The target was diadenosine tetraphosphate hydrolase from Bacteroidota.

Target sequence: MNWKDITYLKSGSEIQKQAFKCLNTLQIFDLLAAHSPILTGTIPIGISIDSSDLDIACNYMDADKFEKKIQSLFGEQKEFKIQQKEKNGYWVVIATFNFQNFPIELFGSLFPPTSQNSYRHMLIEHRILQLLGEDFKQQIIHLKQNGLKTEPAFAKLFQLDGDPFQQLLEMDDLTDTEILQQWNRS

Starting binder sequence: DDYDDDYNDNYYKVVKKYGLGEEKFDPESVSELIKKYKEEIKKLSEKYGNVSDETLDYLLNLIHKNVKSITAGIFLFILDNMLEKLQ

A model of the two together, with the target as the first chain:
Amino acid sequence: MNWKDITYLKSGSEIQKQAFKCLNTLQIFDLLAAHSPILTGTIPIGISIDSSDLDIACNYMDADKFEKKIQSLFGEQKEFKIQQKEKNGYWVVIATFNFQNFPIELFGSLFPPTSQNSYRHMLIEHRILQLLGEDFKQQIIHLKQNGLKTEPAFAKLFQLDGDPFQQLLEMDDLTDTEILQQWNRS
Amino acid sequence: DDYDDDYNDNYYKVVKKYGLGEEKFDPESVSELIKKYKEEIKKLSEKYGNVSDETLDYLLNLIHKNVKSITAGIFLFILDNMLEKLQ
Repeated sequence: MNWKDITYLKSGSEIQKQAFKCLNTLQIFDLLAAHSPILTGTIPIGISIDSSDLDIACNYMDADKFEKKIQSLFGEQKEFKIQQKEKNGYWVVIATFNFQNFPIELFGSLFPPTSQNSYRHMLIEHRILQLLGEDFKQQIIHLKQNGLKTEPAFAKLFQLDGDPFQQLLEMDDLTDTEILQQWNRS
Repeated sequence: DDYDDDYNDNYYKVVKKYGLGEEKFDPESVSELIKKYKEEIKKLSEKYGNVSDETLDYLLNLIHKNVKSITAGIFLFILDNMLEKLQ
């Protein structure tokens, strides 16, 4: 799957088609091309719920310049907010706004998007969904509709102990056979 | 919410574990980090065609401004990414 190109949304679910139209109208991927944007989260992998947002991972070299660029491009959007926050030893830039019934989050850091946790979680979650199929997918969606976040929902179904976000990243070290074996023991 | 934990320490351990220490440096000791890993920084500069001292100082200052706690491996990874983007 080429996650850097959002055209896969065009042939997806109704919410994925709406997401494509939203992002295309905003021109986010064209306007932010210098920042290597990737759409991450649950809409790309088909486990979104009605309250799910559009998360876009970006890379910058200068937080102040990135913040000014985002303010200039999207500062007039509904409920626009932008801030620099400290995350685990690094400053990041987070902008949020609403467009066409989607909450949108732009997340920028010094790390390329393929090294950011939002992308890494999406990849292992997608891999698990491909291995376990539609019944597992519906169980994830059900847990999320009842208030769990995505990574905790995966951890609950696999009966993982500890921090769900960390435990799920460690599952990516398993082979497909090992993931299937762990699921059958759950 | 799901992604406010954008700490990449585990990614660093997978990608950059060879030959570098796990010691974390705060902003006040970034100059100590630069001195300690001068040869690794030089190798990165050579990888990209011997980056000018002015450009390198600019990028190092950007990293210093944007971090509060960093290991040498993550520092070099960020610098490598910045140099690549300038190509």

None of these binders was made or assayed, and all structures and effects on binding are computed predictions.

## Mutant 1: position 6

The first replacement was aspartate 6 to asparagine, in helix 1 of the binder, where the aspartate only grazed target Asn88. Predicted binding was about level with that of the template, the best design so far and at this stage the starting sequence. Asn6 lay against target Phe107 and Ser118 and hydrogen-bonded to Gln116 and Ser118, but these contacts brought no evident benefit, and the replacement was dropped.

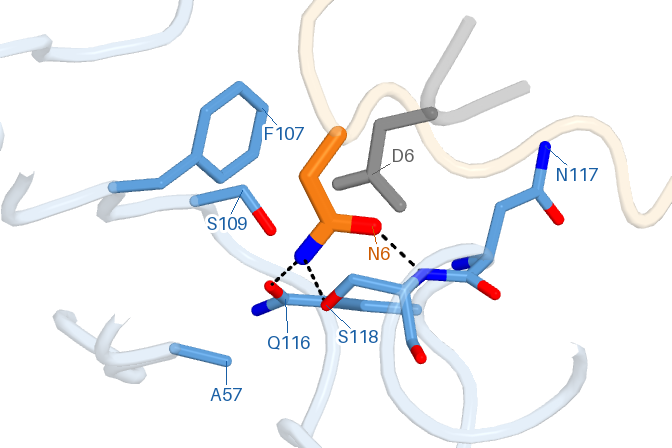
Aspartate 6 to asparagine is shown with the old side chain in gray, the new one in orange, and target residues, including Phe107, Gln116 and Ser118, in blue. Each close-up shows one of several predicted models, with close polar atoms joined by dashes; a bond that most other predictions lack is treated as absent in the text.

## Mutant 2: position 68

Lysine 68 to arginine altered a loop residue that rested on target Glu86 and Trp91 and shared a backbone hydrogen bond with Gly89. The mutant was comparable by the score and was not kept. Arg68 retained only the backbone bond, which may have mattered more than the side-chain packing.

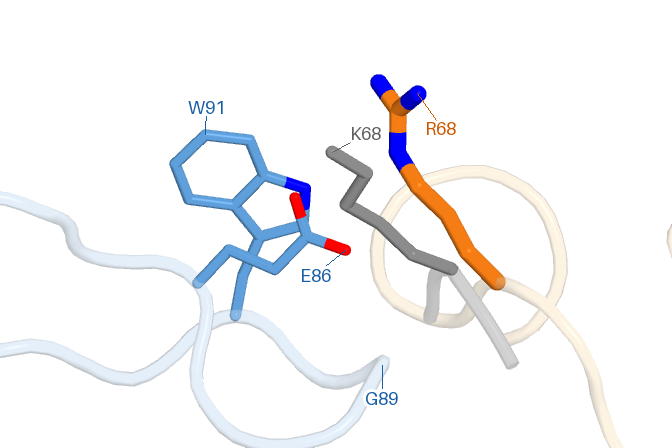
Lysine 68 to arginine is shown beside target Glu86, Gly89 and Trp91.

## Mutant 3: positions 11, 58 and 86

This mutant combined tyrosine 11 to leucine, tyrosine 58 to phenylalanine and leucine 86 to alanine. Tyr11 had no stable partner, Tyr58 brushed target Lys65, and Leu86 lay against target Met61. The combination was predicted to bind more weakly. Leu11 reached target Tyr90 and Phe111, while binder Ile70 and Ile74 left Tyr90, and neither Phe58 nor Ala86 held a contact. Lost hydrophobic packing was a plausible cause, though no single replacement could be blamed.

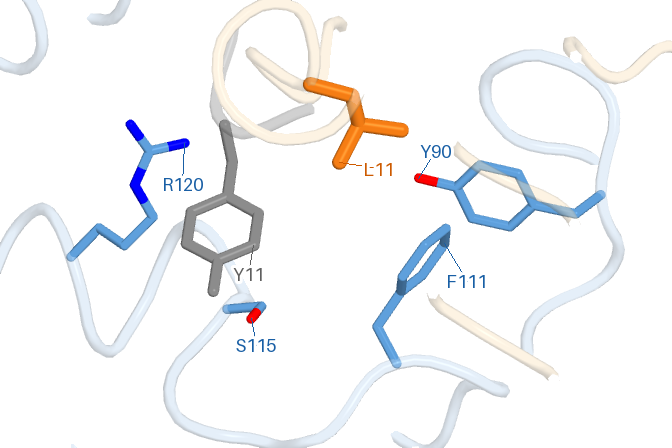
Tyrosine 11 to leucine appears with target Tyr90 and Phe111.

## Mutant 4: position 66

Asparagine 66 to tryptophan enlarged a helix 3 residue that touched target Leu110 and formed a backbone hydrogen bond with Trp91. By the score, the mutant was far inferior. It could not be placed reliably on the target, perhaps because an indole ring was too bulky where the two backbones met.

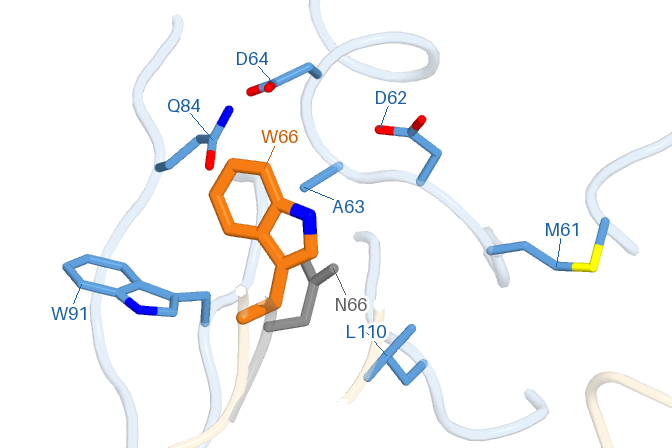
Asparagine 66 to tryptophan is overlaid on the template's pose, near target Met61, Trp91 and Leu110.

## Mutant 5: position 62

In the same helix, leucine 62 to tyrosine replaced a side chain seated against target Met61 and Asp62. This mutant was predicted to bind much more weakly, and its bound position was uncertain. The site may have had no room for a longer, rigid aromatic group.

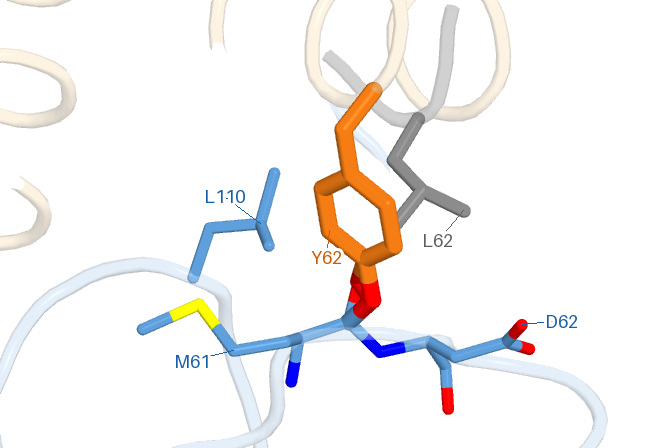
Leucine 62 to tyrosine is drawn with target Met61, Asp62 and Leu110.

## Mutant 6: position 17

Lysine 17 to asparagine changed a loop residue with no persistent target contact. The mutant was superior by the score and became the template. Asn17 made no lasting contact either, so the contacts did not explain the gain.

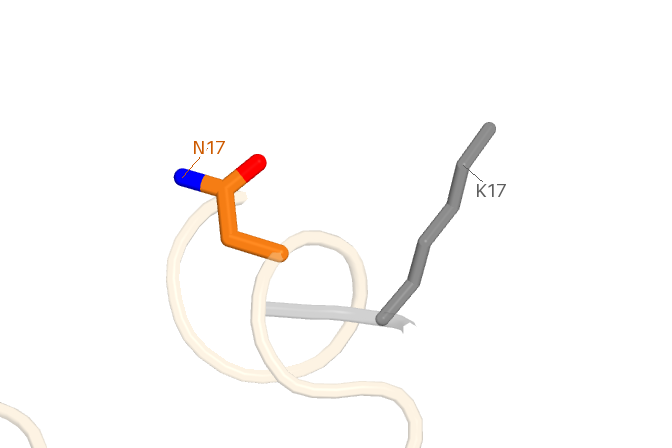
Lysine 17 to asparagine is shown with no target residue near enough to draw.

## Mutant 7: position 62

Leucine 62 to proline replaced the side chain lying against target Met61 and Asp62. The mutant was predicted to bind far more weakly than the new template. Pro62 still met Met61, but binder Ile70, Phe77 and Asn81 lost contacts with target Tyr90, Pro112 and Asn59, respectively. Proline lacks an amide hydrogen and probably distorted helix 3, with effects that spread across the interface.

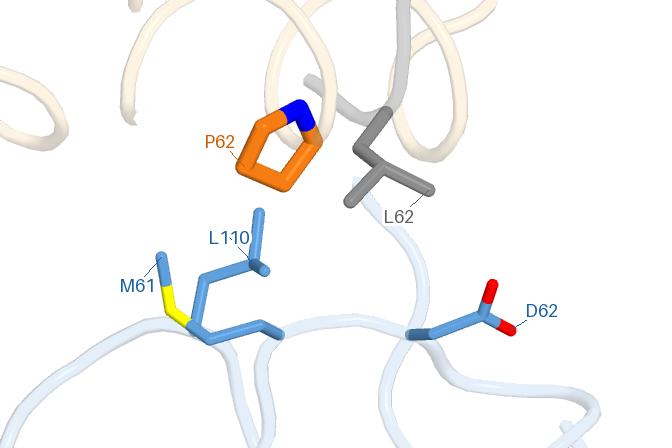
Leucine 62 to proline appears beside target Met61, Asp62 and Leu110.

## Mutant 8: position 82

Methionine 82 to lysine affected helix 4, where the methionine nestled against target Met61. The result was greatly inferior by the score, and no dependable complex emerged. Placing a charge in a nonpolar contact was probably costly.

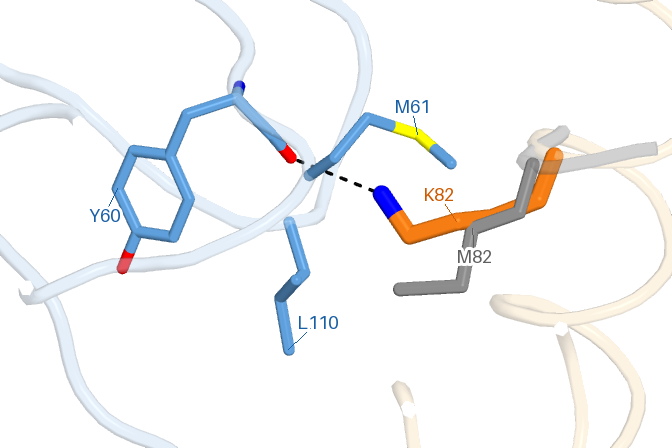
Methionine 82 to lysine is shown with target Tyr60, Met61 and Leu110.

## Mutant 9: position 82

Methionine 82 to isoleucine offered target Met61 a different hydrophobic neighbor. This mutant was predicted to bind much more weakly and had no well-defined placement. Hydrophobicity alone thus seemed insufficient, and the contact may also have required a long, unbranched side chain.

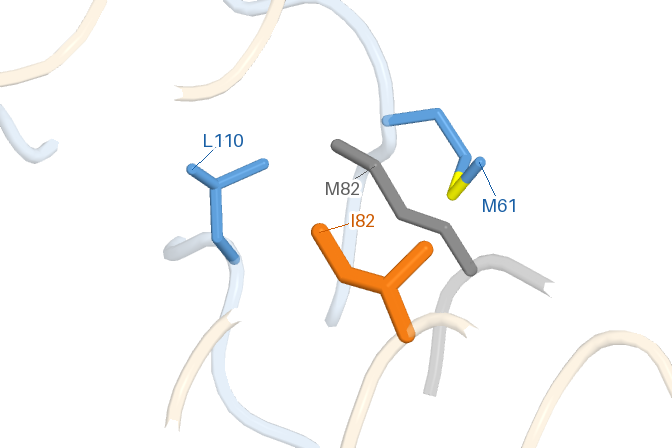
Methionine 82 to isoleucine is drawn beside target Met61 and Leu110.

## Mutant 10: position 8

Asparagine 8 to glutamate changed a loop residue that touched target Phe107 and Ser118 and hydrogen-bonded to the backbone of Asn117 and Ser118. Predicted binding hardly moved, and the template stood. Glu8 instead formed a backbone hydrogen bond to target Asn88, suggesting that this segment could exchange partners at little cost.

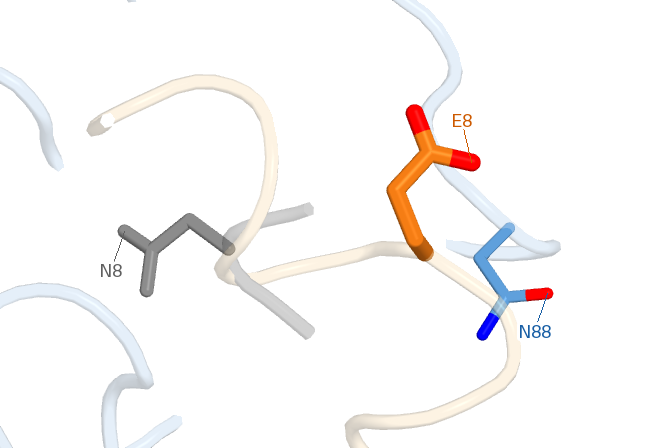
Asparagine 8 to glutamate is shown near target Asn88, with the template overlaid on the mutant's pose.

## Mutant 11: positions 18, 66 and 82

Tyrosine 18 to phenylalanine accompanied asparagine 66 to glutamine and methionine 82 to lysine. Tyr18 had no regular partner, Asn66 engaged target Trp91 and Leu110, and Met82 touched target Met61. The mutant was inferior by the score. Phe18 remained unengaged, while Gln66 kept the asparagine's contacts and added hydrogen bonds to the backbone of target Met61 and Ala63. Lys82 also bonded to the Met61 backbone, but binder Lys65 lost its salt bridge with target Asp64. The penalty was milder than for Lys82 alone, possibly because Gln66 compensated, although its effect was not isolated.

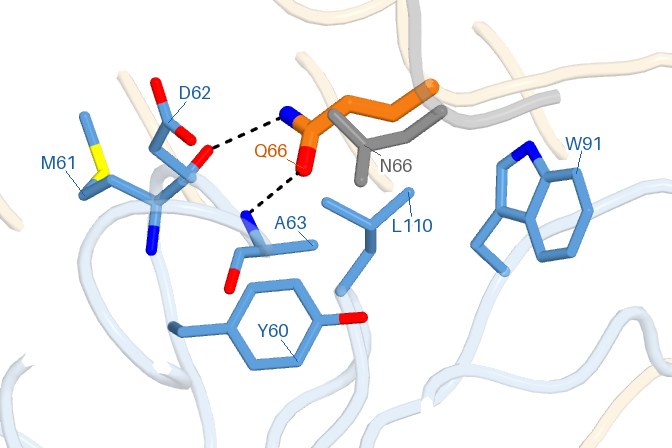
Asparagine 66 to glutamine appears among target Met61, Ala63, Trp91 and Leu110.

## Mutant 12: positions 2, 4 and 65

The replacements were aspartate 2 to proline, aspartate 4 to methionine and lysine 65 to tyrosine. Asp2 hydrogen-bonded to target Thr42 near the like-charged Asp53 and Asp55, Asp4 skimmed target Lys149 and Phe165, and Lys65 formed salt bridges with target Asp62 and Asp64. The mutant was predicted to bind more weakly, and it shifted on the target. Pro2 held no contact, the Met4 backbone bonded to target Asn117, and Tyr65 scarcely reached target Asp64 and Trp91. Losing a positive charge beside the acidic pair may have contributed.

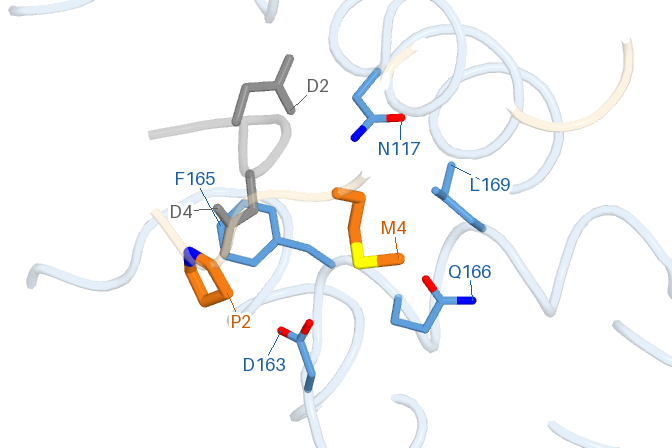
Aspartate 2 to proline and aspartate 4 to methionine are shown near target Asn117 and Phe165, with the template overlaid on the mutant's pose.

## Mutant 13: positions 5, 6 and 66

Aspartate 5 to leucine and aspartate 6 to leucine were joined by asparagine 66 to isoleucine. Both aspartates engaged target Lys87, Asp5 through its backbone and Asp6 through a salt bridge, while Asn66 met target Trp91 and Leu110. The mutant proved far inferior by the score, with no trustworthy bound arrangement. Any of these losses of polarity could have been responsible.

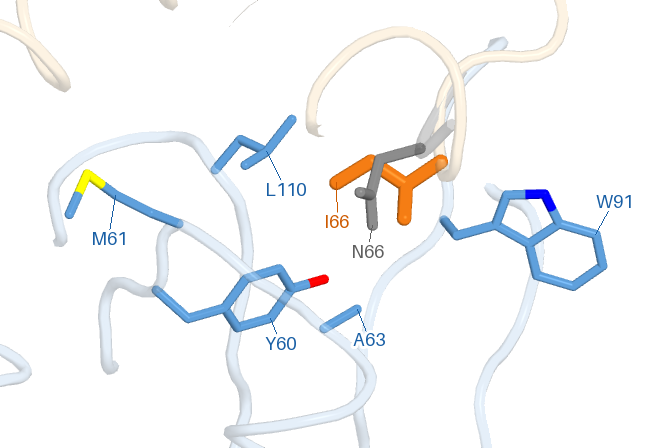
Asparagine 66 to isoleucine is drawn with target Met61, Ala63, Trp91 and Leu110.

## Mutant 14: positions 3, 10 and 66

This mutant carried tyrosine 3 to threonine, asparagine 10 to isoleucine and asparagine 66 to glutamine. Tyr3 contacted target Ser118, His121 and Glu151, Asn10 lay on target Phe111, and Asn66 engaged target Trp91 and Leu110. The mutant was predicted to bind more tightly and became the template.

Thr3 merely brushed target Lys149, and Ile10 gave Phe111 a nonpolar partner. Gln66 preserved the earlier contacts, touched target Asp62 and hydrogen-bonded to the backbone of Met61 and Ala63, presumably because an extra methylene extended the amide's reach. Binder Asp9 and Tyr11 gained backbone bonds with target Asn117 and Ser115, respectively, and target Tyr90 traded hydrophobic partners for a hydrogen bond with Asp9. The gain could not be assigned to any one replacement.

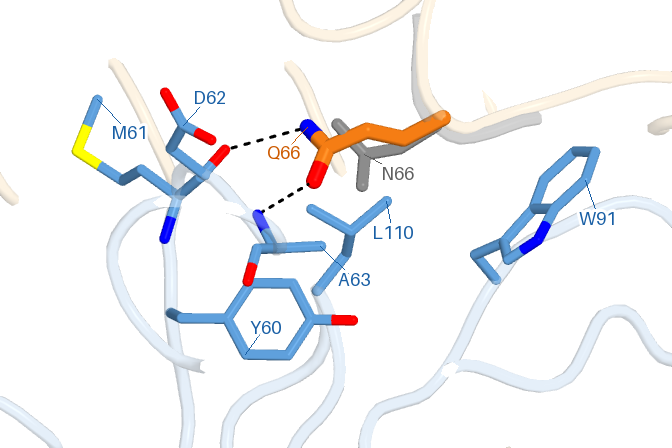
Asparagine 66 to glutamine is shown with target Met61, Asp62, Ala63, Trp91 and Leu110.

## Mutant 15: position 8

Asparagine 8 to tyrosine changed a residue whose backbone now hydrogen-bonded to target Asn117. Mutant and template were roughly equal by the score, so the template was retained. Tyr8 lay against target Lys87, Ile94, Glu105 and Phe107 and hydrogen-bonded to Glu105. Binder Tyr12, however, lost its bond to target Asp173, which may have offset the added packing.

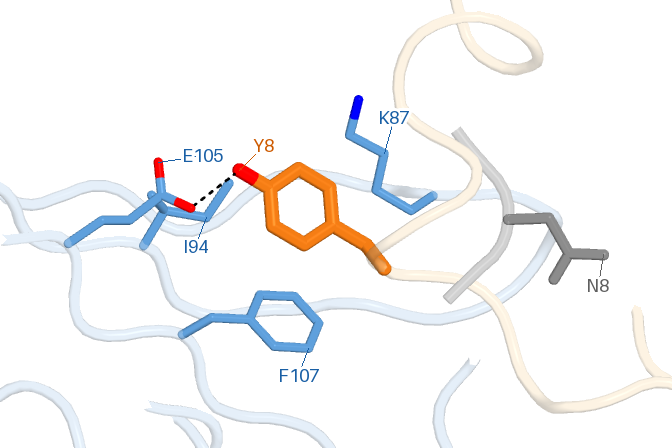
Asparagine 8 to tyrosine appears with target Lys87, Ile94, Glu105 and Phe107, with the template overlaid on the mutant's pose.

## Mutant 16: position 66

Glutamine 66 to isoleucine replaced the residue contacting target Met61, Asp62, Ala63, Trp91 and Leu110. The mutant was predicted to bind far more weakly. Ile66 kept the backbone bond to Trp91 and fitted against Ala63, Trp91 and Leu110, but its side chain could not hydrogen-bond. Nonpolar packing appeared a poor substitute for an amide beside the target's backbone.

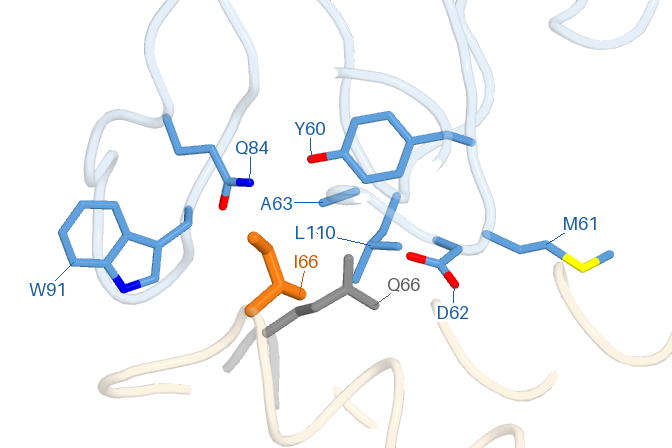
Glutamine 66 to isoleucine is drawn among target Met61, Ala63, Trp91 and Leu110.

## Mutant 17: positions 4, 12 and 66

Aspartate 4 to tyrosine was combined with tyrosine 12 to serine and glutamine 66 to phenylalanine. Asp4 grazed target Lys149, Tyr12 rested on target Leu169 and Glu170 and bonded to Asp173, and Gln66 bonded to target Met61, Ala63 and Trp91. By the score this mutant was much inferior, and its binding mode was unresolved. The ring at position 66 was a likely contributor, given the tryptophan result, but the other replacements could not be excluded.

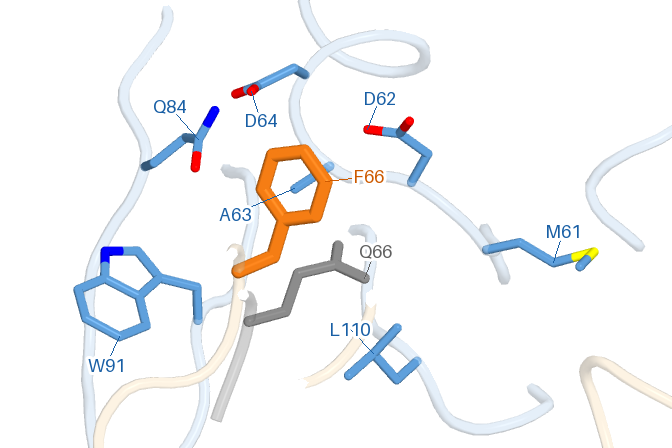
Glutamine 66 to phenylalanine is overlaid on the template's pose, near target Met61, Ala63, Trp91 and Leu110.

## The resulting design and the target's preferences

Mutant 14 was the best design overall, carrying tyrosine 3 to threonine, asparagine 10 to isoleucine, lysine 17 to asparagine and asparagine 66 to glutamine. It was predicted to bind far more tightly than the starting binder, through a confidently modelled interface.

Final binder sequence: DDTDDDYNDIYYKVVKNYGLGEEKFDPESVSELIKKYKEEIKKLSEKYGNVSDETLDYLLNLIHKQVKSITAGIFLFILDNMLEKLQ

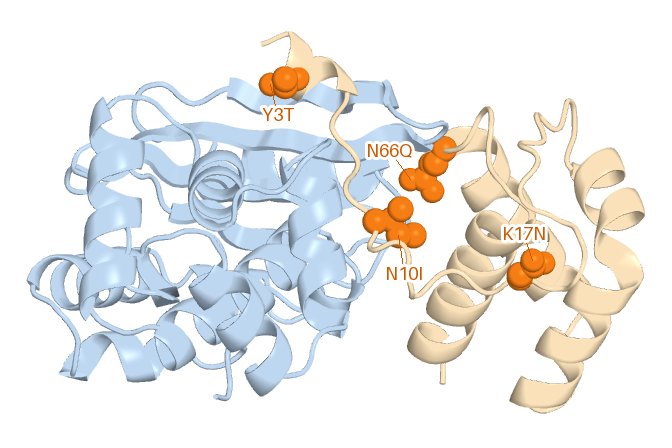
The final complex is shown with the target in pale blue, the binder in pale orange and the side chains that differ from the start as orange spheres.

The predictions favored a close fit around target Met61 to Ala63, Trp91 and Leu110. On the binder, this meant leucine at position 62 rather than tyrosine or proline, and methionine at 82 rather than lysine or isoleucine. At 66 they favored an amide, glutamine in the best design, and every mutant with an aromatic residue or isoleucine there fared much worse. Evidence for keeping binder Lys65 and Leu86 came only from combined replacements. Binder Ile74, Phe77 and Ile78 covered the nonpolar stretch from target Leu110 to Pro112, with hydrogen bonds from binder Asn81 and Lys85 nearby, although none of these was varied.

The favored design also laid binder residues 8 to 14 across target Phe111, Ser115, Asn117 and Asp173, combining backbone hydrogen bonds with packing by Ile10, Tyr11 and Tyr12. Binder positions 6, 8 and 68 tolerated the single replacements tried, but new contacts there gave no predicted advantage. Above all, the predictions favored well-fitted nonpolar side chains near target Met61 and an amide facing the adjacent backbone, without added rings, a buried charge or a helix-breaking proline.